# Fitting a minibinder to phosphinothricin N-acetyltransferase

The surface that the binder covers on phosphinothricin N-acetyltransferase spans two helices, nearby strands and an arginine-bearing loop near the N-terminus. All structures and binding effects described here come from computation, not from the bench.

Target sequence: MSPERRPADIRRATEADMPAVCTIVNHYIETSTVNFRTEPQEPQEWTDDLVRLRERYPWLVAEVDGEVAGIAYAGPWKARNAYDWTAESTVYVSPRHQRTGLGSTLYTHLLKSLEAQGFKSVVAVIGLPNDPSVRMHEALGYAPRGMLRAAGFKHGNWHDVGFWQLDFSLPVPPRPVLPVTEI

Starting binder, 93 residues: VFDSRKFKIFMDFGLEDEDEYDELVAFAEEFFEEYFEGEDISLKLDRIDAEEDGAVILAFEKTSDGDVTDEDLNDLAYFGDDLYDAFEEYKEQ

Predicted starting complex, target first:
Amino acid sequence: MSPERRPADIRRATEADMPAVCTIVNHYIETSTVNFRTEPQEPQEWTDDLVRLRERYPWLVAEVDGEVAGIAYAGPWKARNAYDWTAESTVYVSPRHQRTGLGSTLYTHLLKSLEAQGFKSVVAVIGLPNDPSVRMHEALGYAPRGMLRAAGFKHGNWHDVGFWQLDFSLPVPPRPVLPVTEI
Amino acid sequence: VFDSRKFKIFMDFGLEDEDEYDELVAFAEEFFEEYFEGEDISLKLDRIDAEEDGAVILAFEKTSDGDVTDEDLNDLAYFGDDLYDAFEEYKEQ
């Protein structure tokens, strides 16, 4: 008997998604060291970031059975204009969906958008240890670029932070980055 | 390096030995064929790679011209979840 296939619903994030996103990320803030925040966030912080960033940077959610199950998003790496072609990428999936491929799918959608928009490079910053995240990033084509030892203190211990980078092929000089809606 | 004609899923089944890995590979290949039975899908499950700690990488490759599309990715969005659940049920019987 063939398994019933669910239709995919990976889509651009909306303001209405941010409370669910905030809940997912606060779980990791409270229960782990994979996120270096020490206090939970409010949904409005997520909404403010979404509104500020979504024209230039992709912000995508996955729905499973009508519920937000994950988010992948990008933002600026650094504020100075020479960095305009480098994005920082982030992905979170709800604990129920960890390590079953949803994160890989979300991130691949994000990476396709960033490539089409004309970004040169994508950086992931990973709080360590986090072997599942490291392996997922490397499977998707990110490569390690360095580690800062004891960069953050959380839950009574010092933690390292690592940097992974994925590159796209671009001309010299690069073209201006396209808005998300023009790809 | 990003490869626009390929798509990879990282999954953790907690596999303990080569026999479990071989069982997963056979199950996943059959599950993939059943999952898309009767559909025109432009991706194939090309390879399943084992990692030392029992994790696997499922590698898909575009079978038609062009790059992996958003529609291709949407077709596979829940494949990993569904495979994981089905394999766990299979093992419990």

Every replacement is made in the binder, and each mutant is built from and compared with the running best, initially the starting design.

## The first strand and the loop at position 53

Predicted affinity after D53W falls below that of the running best. The aspartate forms a salt bridge with target R135, whereas tryptophan finds no stable partner. Losing the charge pair plausibly contributes, and binder D12 also lets go of target R99.

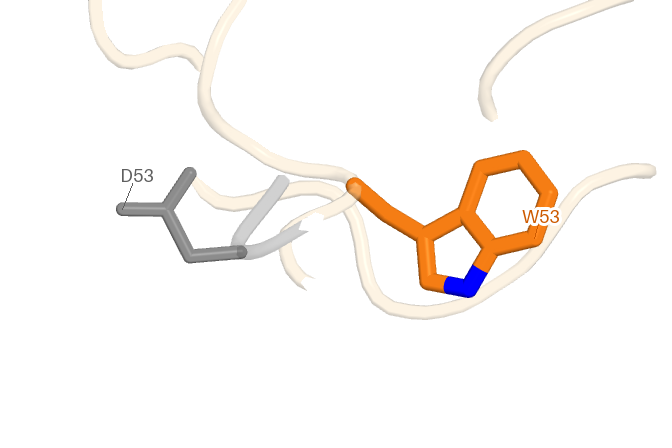
D53W, with the old binder overlaid on the new pose and no target residue near enough to draw; close-ups show old side chains in gray, new ones in orange and target residues in blue. Only one of the repeated predictions is pictured each time, with dashes for its possible hydrogen bonds; the text follows the consensus of the predictions, so the two can differ.

K8F/I9F signals a probable large loss of affinity. Binder K8 grazes target S104, A139 and L140, while I9 rests against G101 and S104. The mutant cannot be placed reliably, so crowding by either ring is only a conjecture.

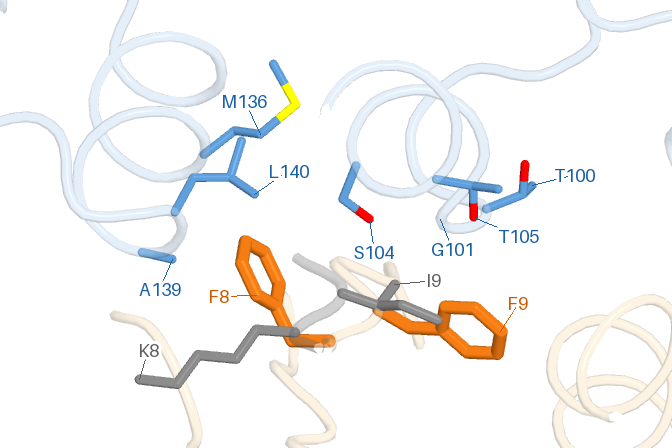
K8F/I9F with target G101, S104, A139, L140 and neighbors.

Once K8V is in place, the binder is predicted to hold more loosely. Valine nestles against target A139 and L140, but along the same strand binder I9, M11 and D12 lose contacts with target G101, T100 and R99. Better local packing may come at the expense of the strand's seating.

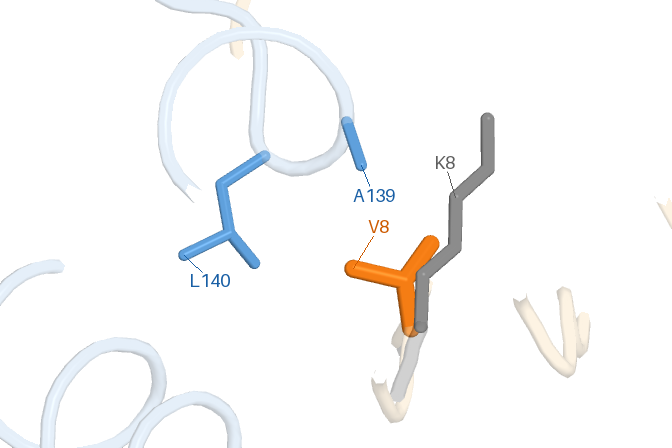
K8V beside target A139 and L140.

As a variant of the running best, D53L is a weaker binder in the model. Like tryptophan, leucine gives up the bridge to target R135 and makes no lasting contact, suggesting that hydrophobic groups suit this spot poorly. The starting design remains the running best.

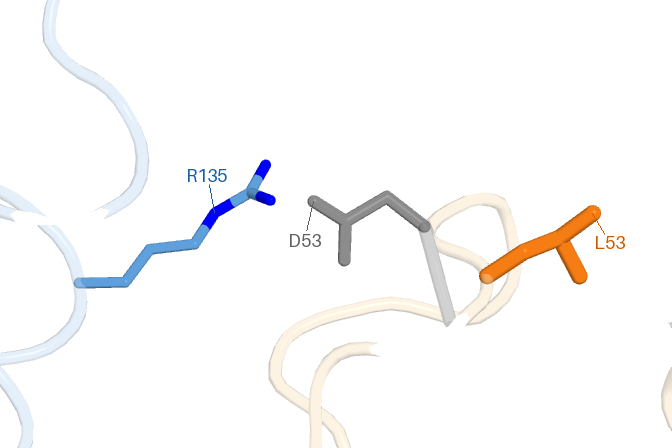
D53L near target R135.

## The second helix

If we introduce Y78R, we see tighter predicted binding. Tyrosine lies against target R6, P7, A8 and V64. Arginine retains all but P7 and adds a salt bridge to target D65, despite approaching the positive R6. Binder N74 also gains a hydrogen bond to the backbone of target I10. The new polar contacts may explain the gain, and Y78R is carried forward.

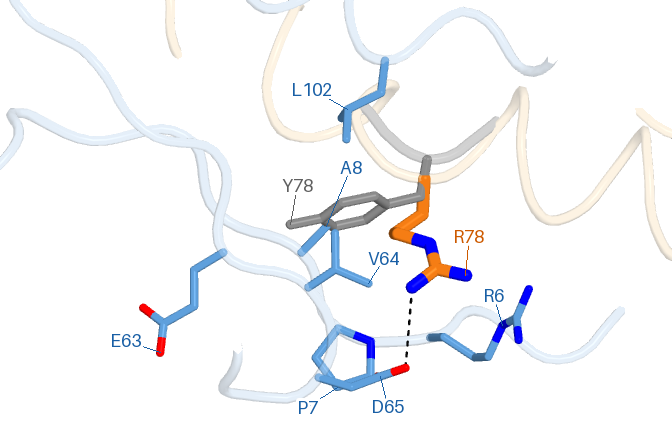
Y78R among target R6, P7, A8, V64, D65 and neighbors.

Computed affinity after D81E stands above that of the running best. Aspartate hydrogen-bonds to target H97 and T100. Glutamate, one methylene longer, preserves those bonds, packs against both residues and V64, and reaches target R6 to form a salt bridge. Extra reach appears to be the advantage, and D81E is kept.

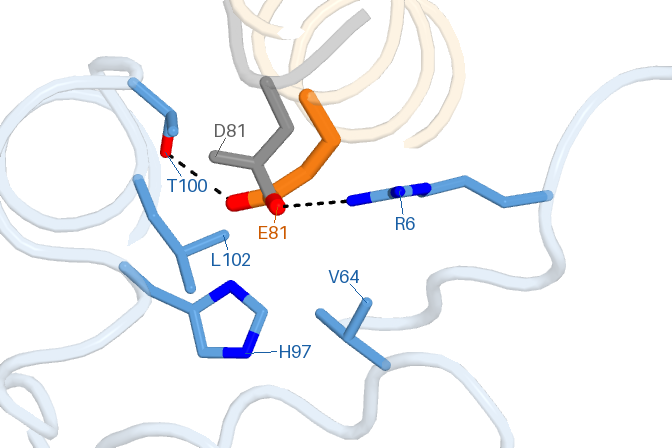
D81E with target R6, V64, H97, T100 and L102.

## The sheet and the helical face

F10Y/A50Y probably leaves affinity unchanged. Either ring at binder position 10 lies against target P132, R135 and M136, with the same backbone hydrogen bonds to G101 and S104. Position 50 has no persistent contact before or after. The pair is not kept.

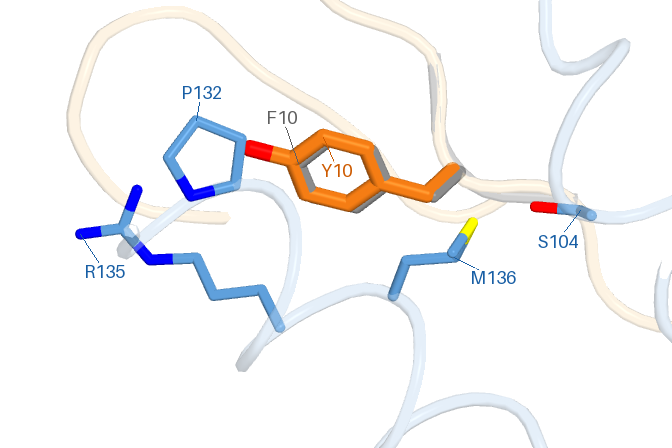
F10Y against target S104, P132, R135 and M136.

With N74F/R78L in place, the modelled binder holds far more loosely. In the running best, binder N74 hydrogen-bonds to target D9 and the I10 backbone, and R78 now bonds to the A8 backbone. The hydrophobic replacements still touch this strand but cannot supply those bonds. That is a likely cause, although the two effects cannot be separated.

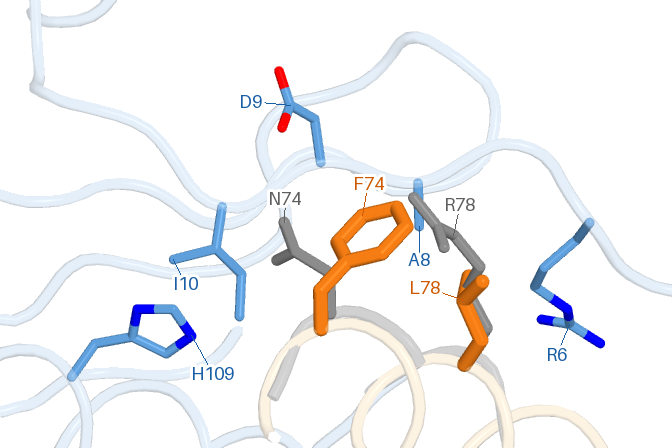
N74F/R78L with target R6, A8, D9, I10 and H109.

On its own, A50Y is predicted to be about as effective as the running best. Neither alanine nor tyrosine engages the target, and alanine stays.

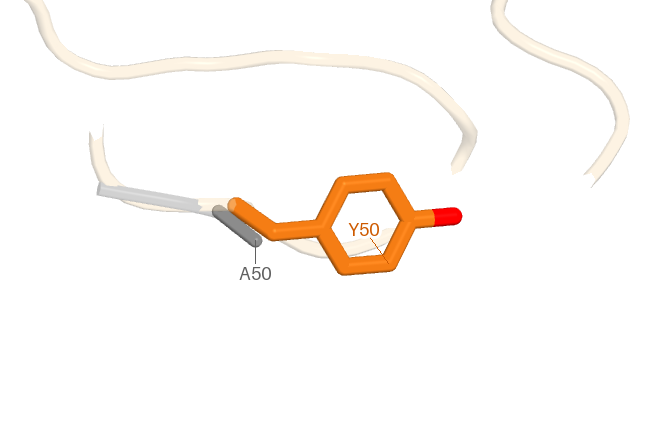
A50Y, with no target residue within drawing range.

If we introduce D3S/E81D, we expect much looser binding. Binder position 3 has no regular target partner in either form. The shortened acid at 81 retains its hydrogen bonds to target H97 and T100 but loses its packing and the R6 bridge. This agrees with the earlier gain from D81E, though D3S may share responsibility.

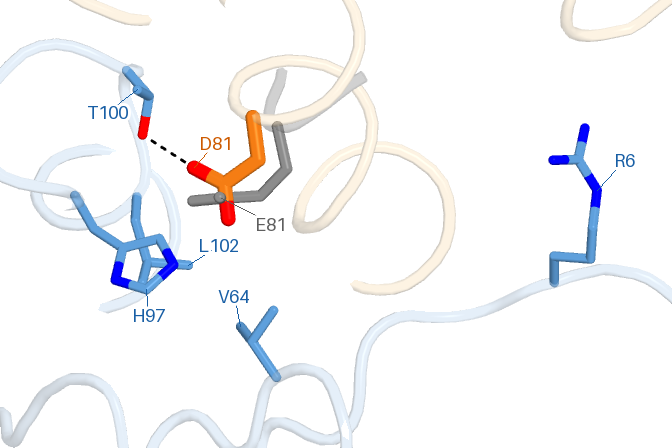
E81D with target R6, V64, H97, T100 and L102.

## Around the target helix bearing T108 and K112

Predicted affinity after V68I is roughly level with that of the running best. The backbone of binder V68 hydrogen-bonds to target K112, which isoleucine only brushes. A salt bridge between binder E52 and target R135 appears elsewhere, perhaps compensating. Valine is retained.

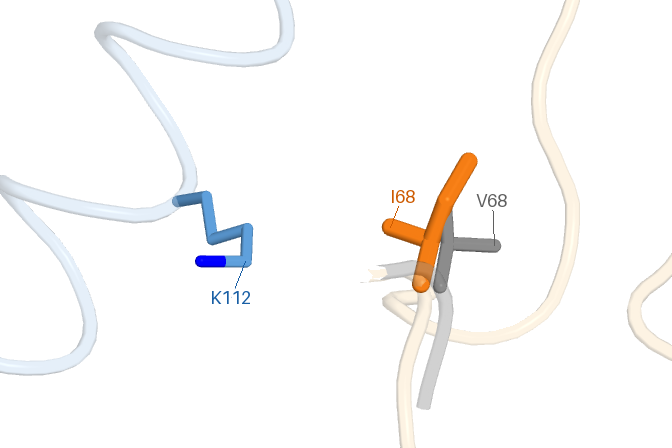
V68I next to target K112.

F7V/F10Y registers as a likely gain in affinity. Binder F7 lies across target S104, T105 and T108, while valine scarcely reaches T108. Y10 keeps the ring's packing but loses the backbone bond to target G101. Elsewhere, binder K8, E52 and N74 gain contacts with target A139, R135 and H109, respectively.

Because F10Y looked neutral earlier, the smaller residue at 7 may let the binder settle differently, but F7V is never tested alone and the local contacts do not explain the gain. Both replacements join the running best.

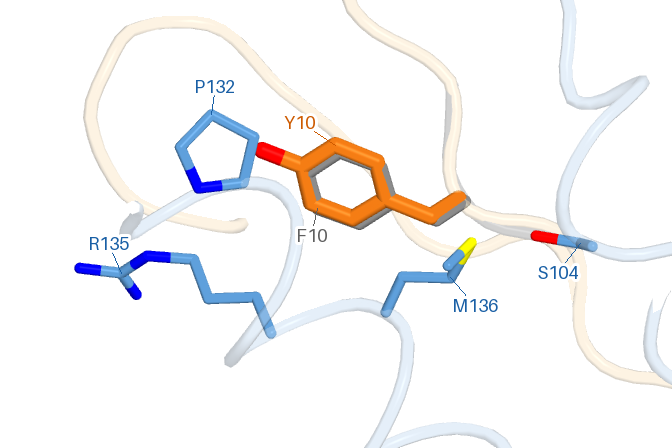
F10Y with target S104, P132, R135 and M136.

## Between the target's N-terminal segment and its helices

Once R78Q is made, the binder is expected to hold much as before. Glutamine preserves the hydrogen bond to the backbone of target A8 and shifts its packing from A8 to P7. Hydrogen bonding may therefore matter more here than positive charge. Arginine stays.

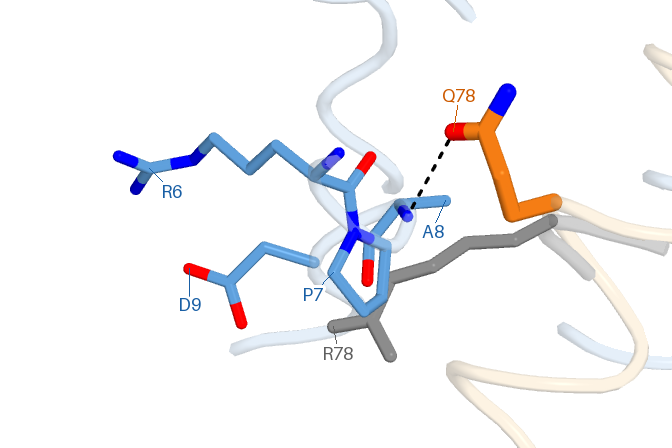
R78Q along target R6, P7, A8 and D9.

As a variant of the running best, R78M/E81Y is a weaker predicted binder. Methionine loses the bond to target A8 and makes only glancing contacts. Tyrosine packs against target V64 and T100 but gives up the R6 bridge and the hydrogen bonds to H97 and T100. Either loss could account for the result.

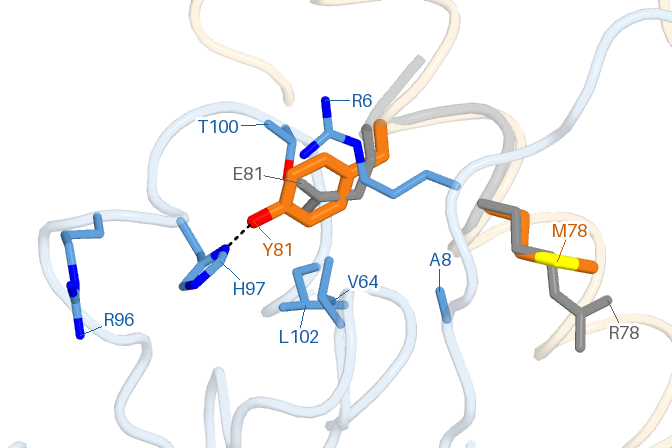
R78M/E81Y with target R6, A8, V64, H97, T100 and neighbors.

If we introduce D12T, the model shows far looser binding. Binder D12 holds target R99 through a backbone hydrogen bond, packing and a salt bridge, and threonine keeps none of these. The distant bridge between binder D70 and target K112 also disappears, suggesting that D12 helps anchor the whole pose.

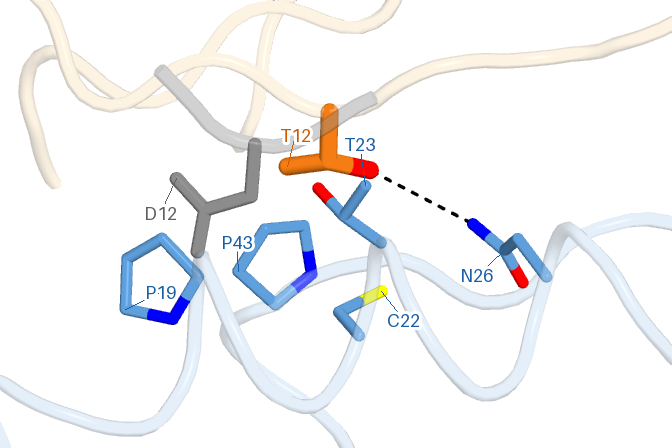
D12T, with the old binder overlaid on the new pose and target P19, C22, T23, N26 and P43 drawn.

Computed affinity after E81F/Y84L lies below that of the running best. Phenylalanine touches target A8, V64, H97, T100 and L102, and leucine preserves tyrosine's packing against R99 and T100. However, the polar bonds of binder E81 vanish, and binder E88 replaces D12 in the salt bridge to R99. Broader packing seems not to compensate, though neither replacement is isolated.

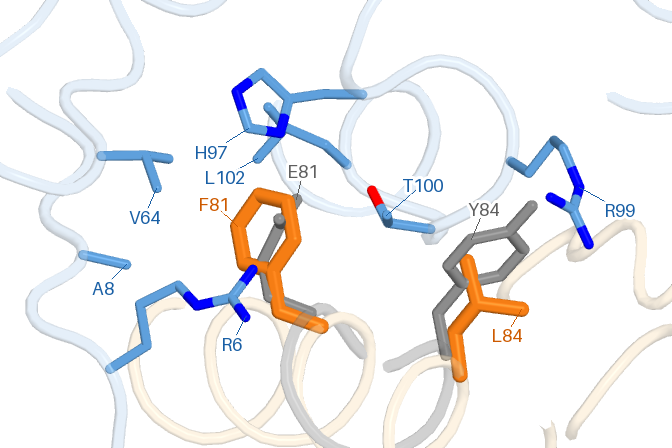
E81F/Y84L with target R6, V64, H97, R99, T100 and neighbors.

L76Y points to a large predicted loss of affinity. Leucine only skims target T105, and tyrosine makes no sustained contact. Binder Y35 and E39 both release target R5. The larger ring may disturb the binder's own packing, but its target contacts alone do not explain the loss.

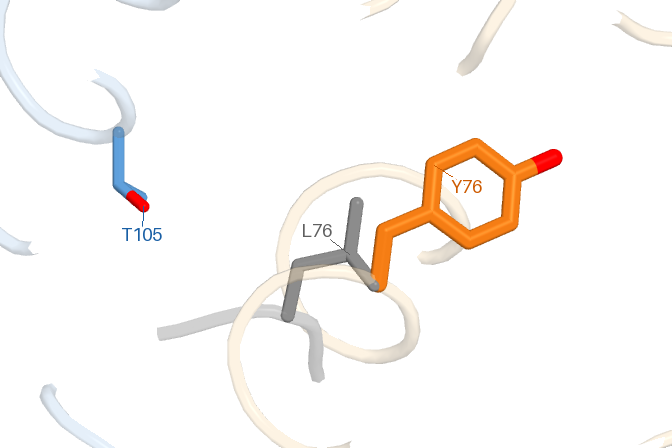
L76Y beside target T105.

## What the target wants from a binder

The best design overall carries F7V/F10Y/Y78R/D81E. It is predicted to bind far better than the starting design, with a confidently modelled interface.

Final binder: VFDSRKVKIYMDFGLEDEDEYDELVAFAEEFFEEYFEGEDISLKLDRIDAEEDGAVILAFEKTSDGDVTDEDLNDLARFGEDLYDAFEEYKEQ

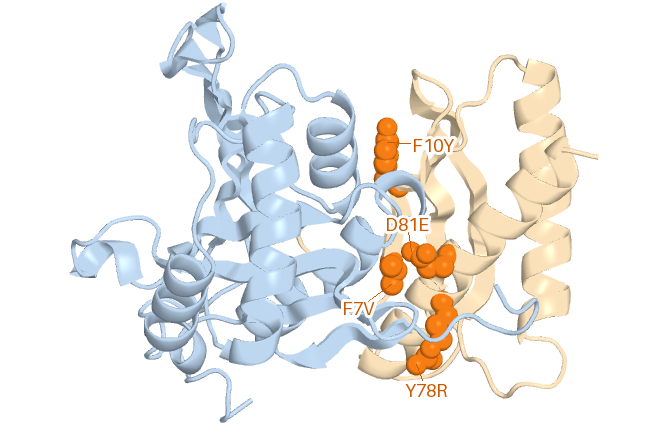
The final complex, with the target in pale blue, the binder in pale orange and the changed side chains as orange spheres.

The predictions favor acidic side chains facing the target's arginines, especially binder D12 at R99 and the long E81 at R6, H97 and T100. Target R135 also draws acids, with binder E51 and E52 taking over from D53 in the final model. Along target A8 to I10, hydrogen bonding appears preferable, from asparagine at binder position 74 and arginine or glutamine at 78.

Nonpolar contact comes from an aromatic ring at binder position 10, against target P132, R135 and M136. Binder F2 and L73 also pack around target K112, though neither is tested by replacement. A small valine at 7 is favored alongside Y10, while positions 50 and 68 tolerate the changes tried.

The predictions argue against trading the polar contacts for hydrophobic bulk, shortening E81, or placing a hydrophobic residue at 53. They also disfavor valine at 8, paired rings at 8 and 9, and tyrosine at 76, positions where light contact with the target does not mean freedom to change.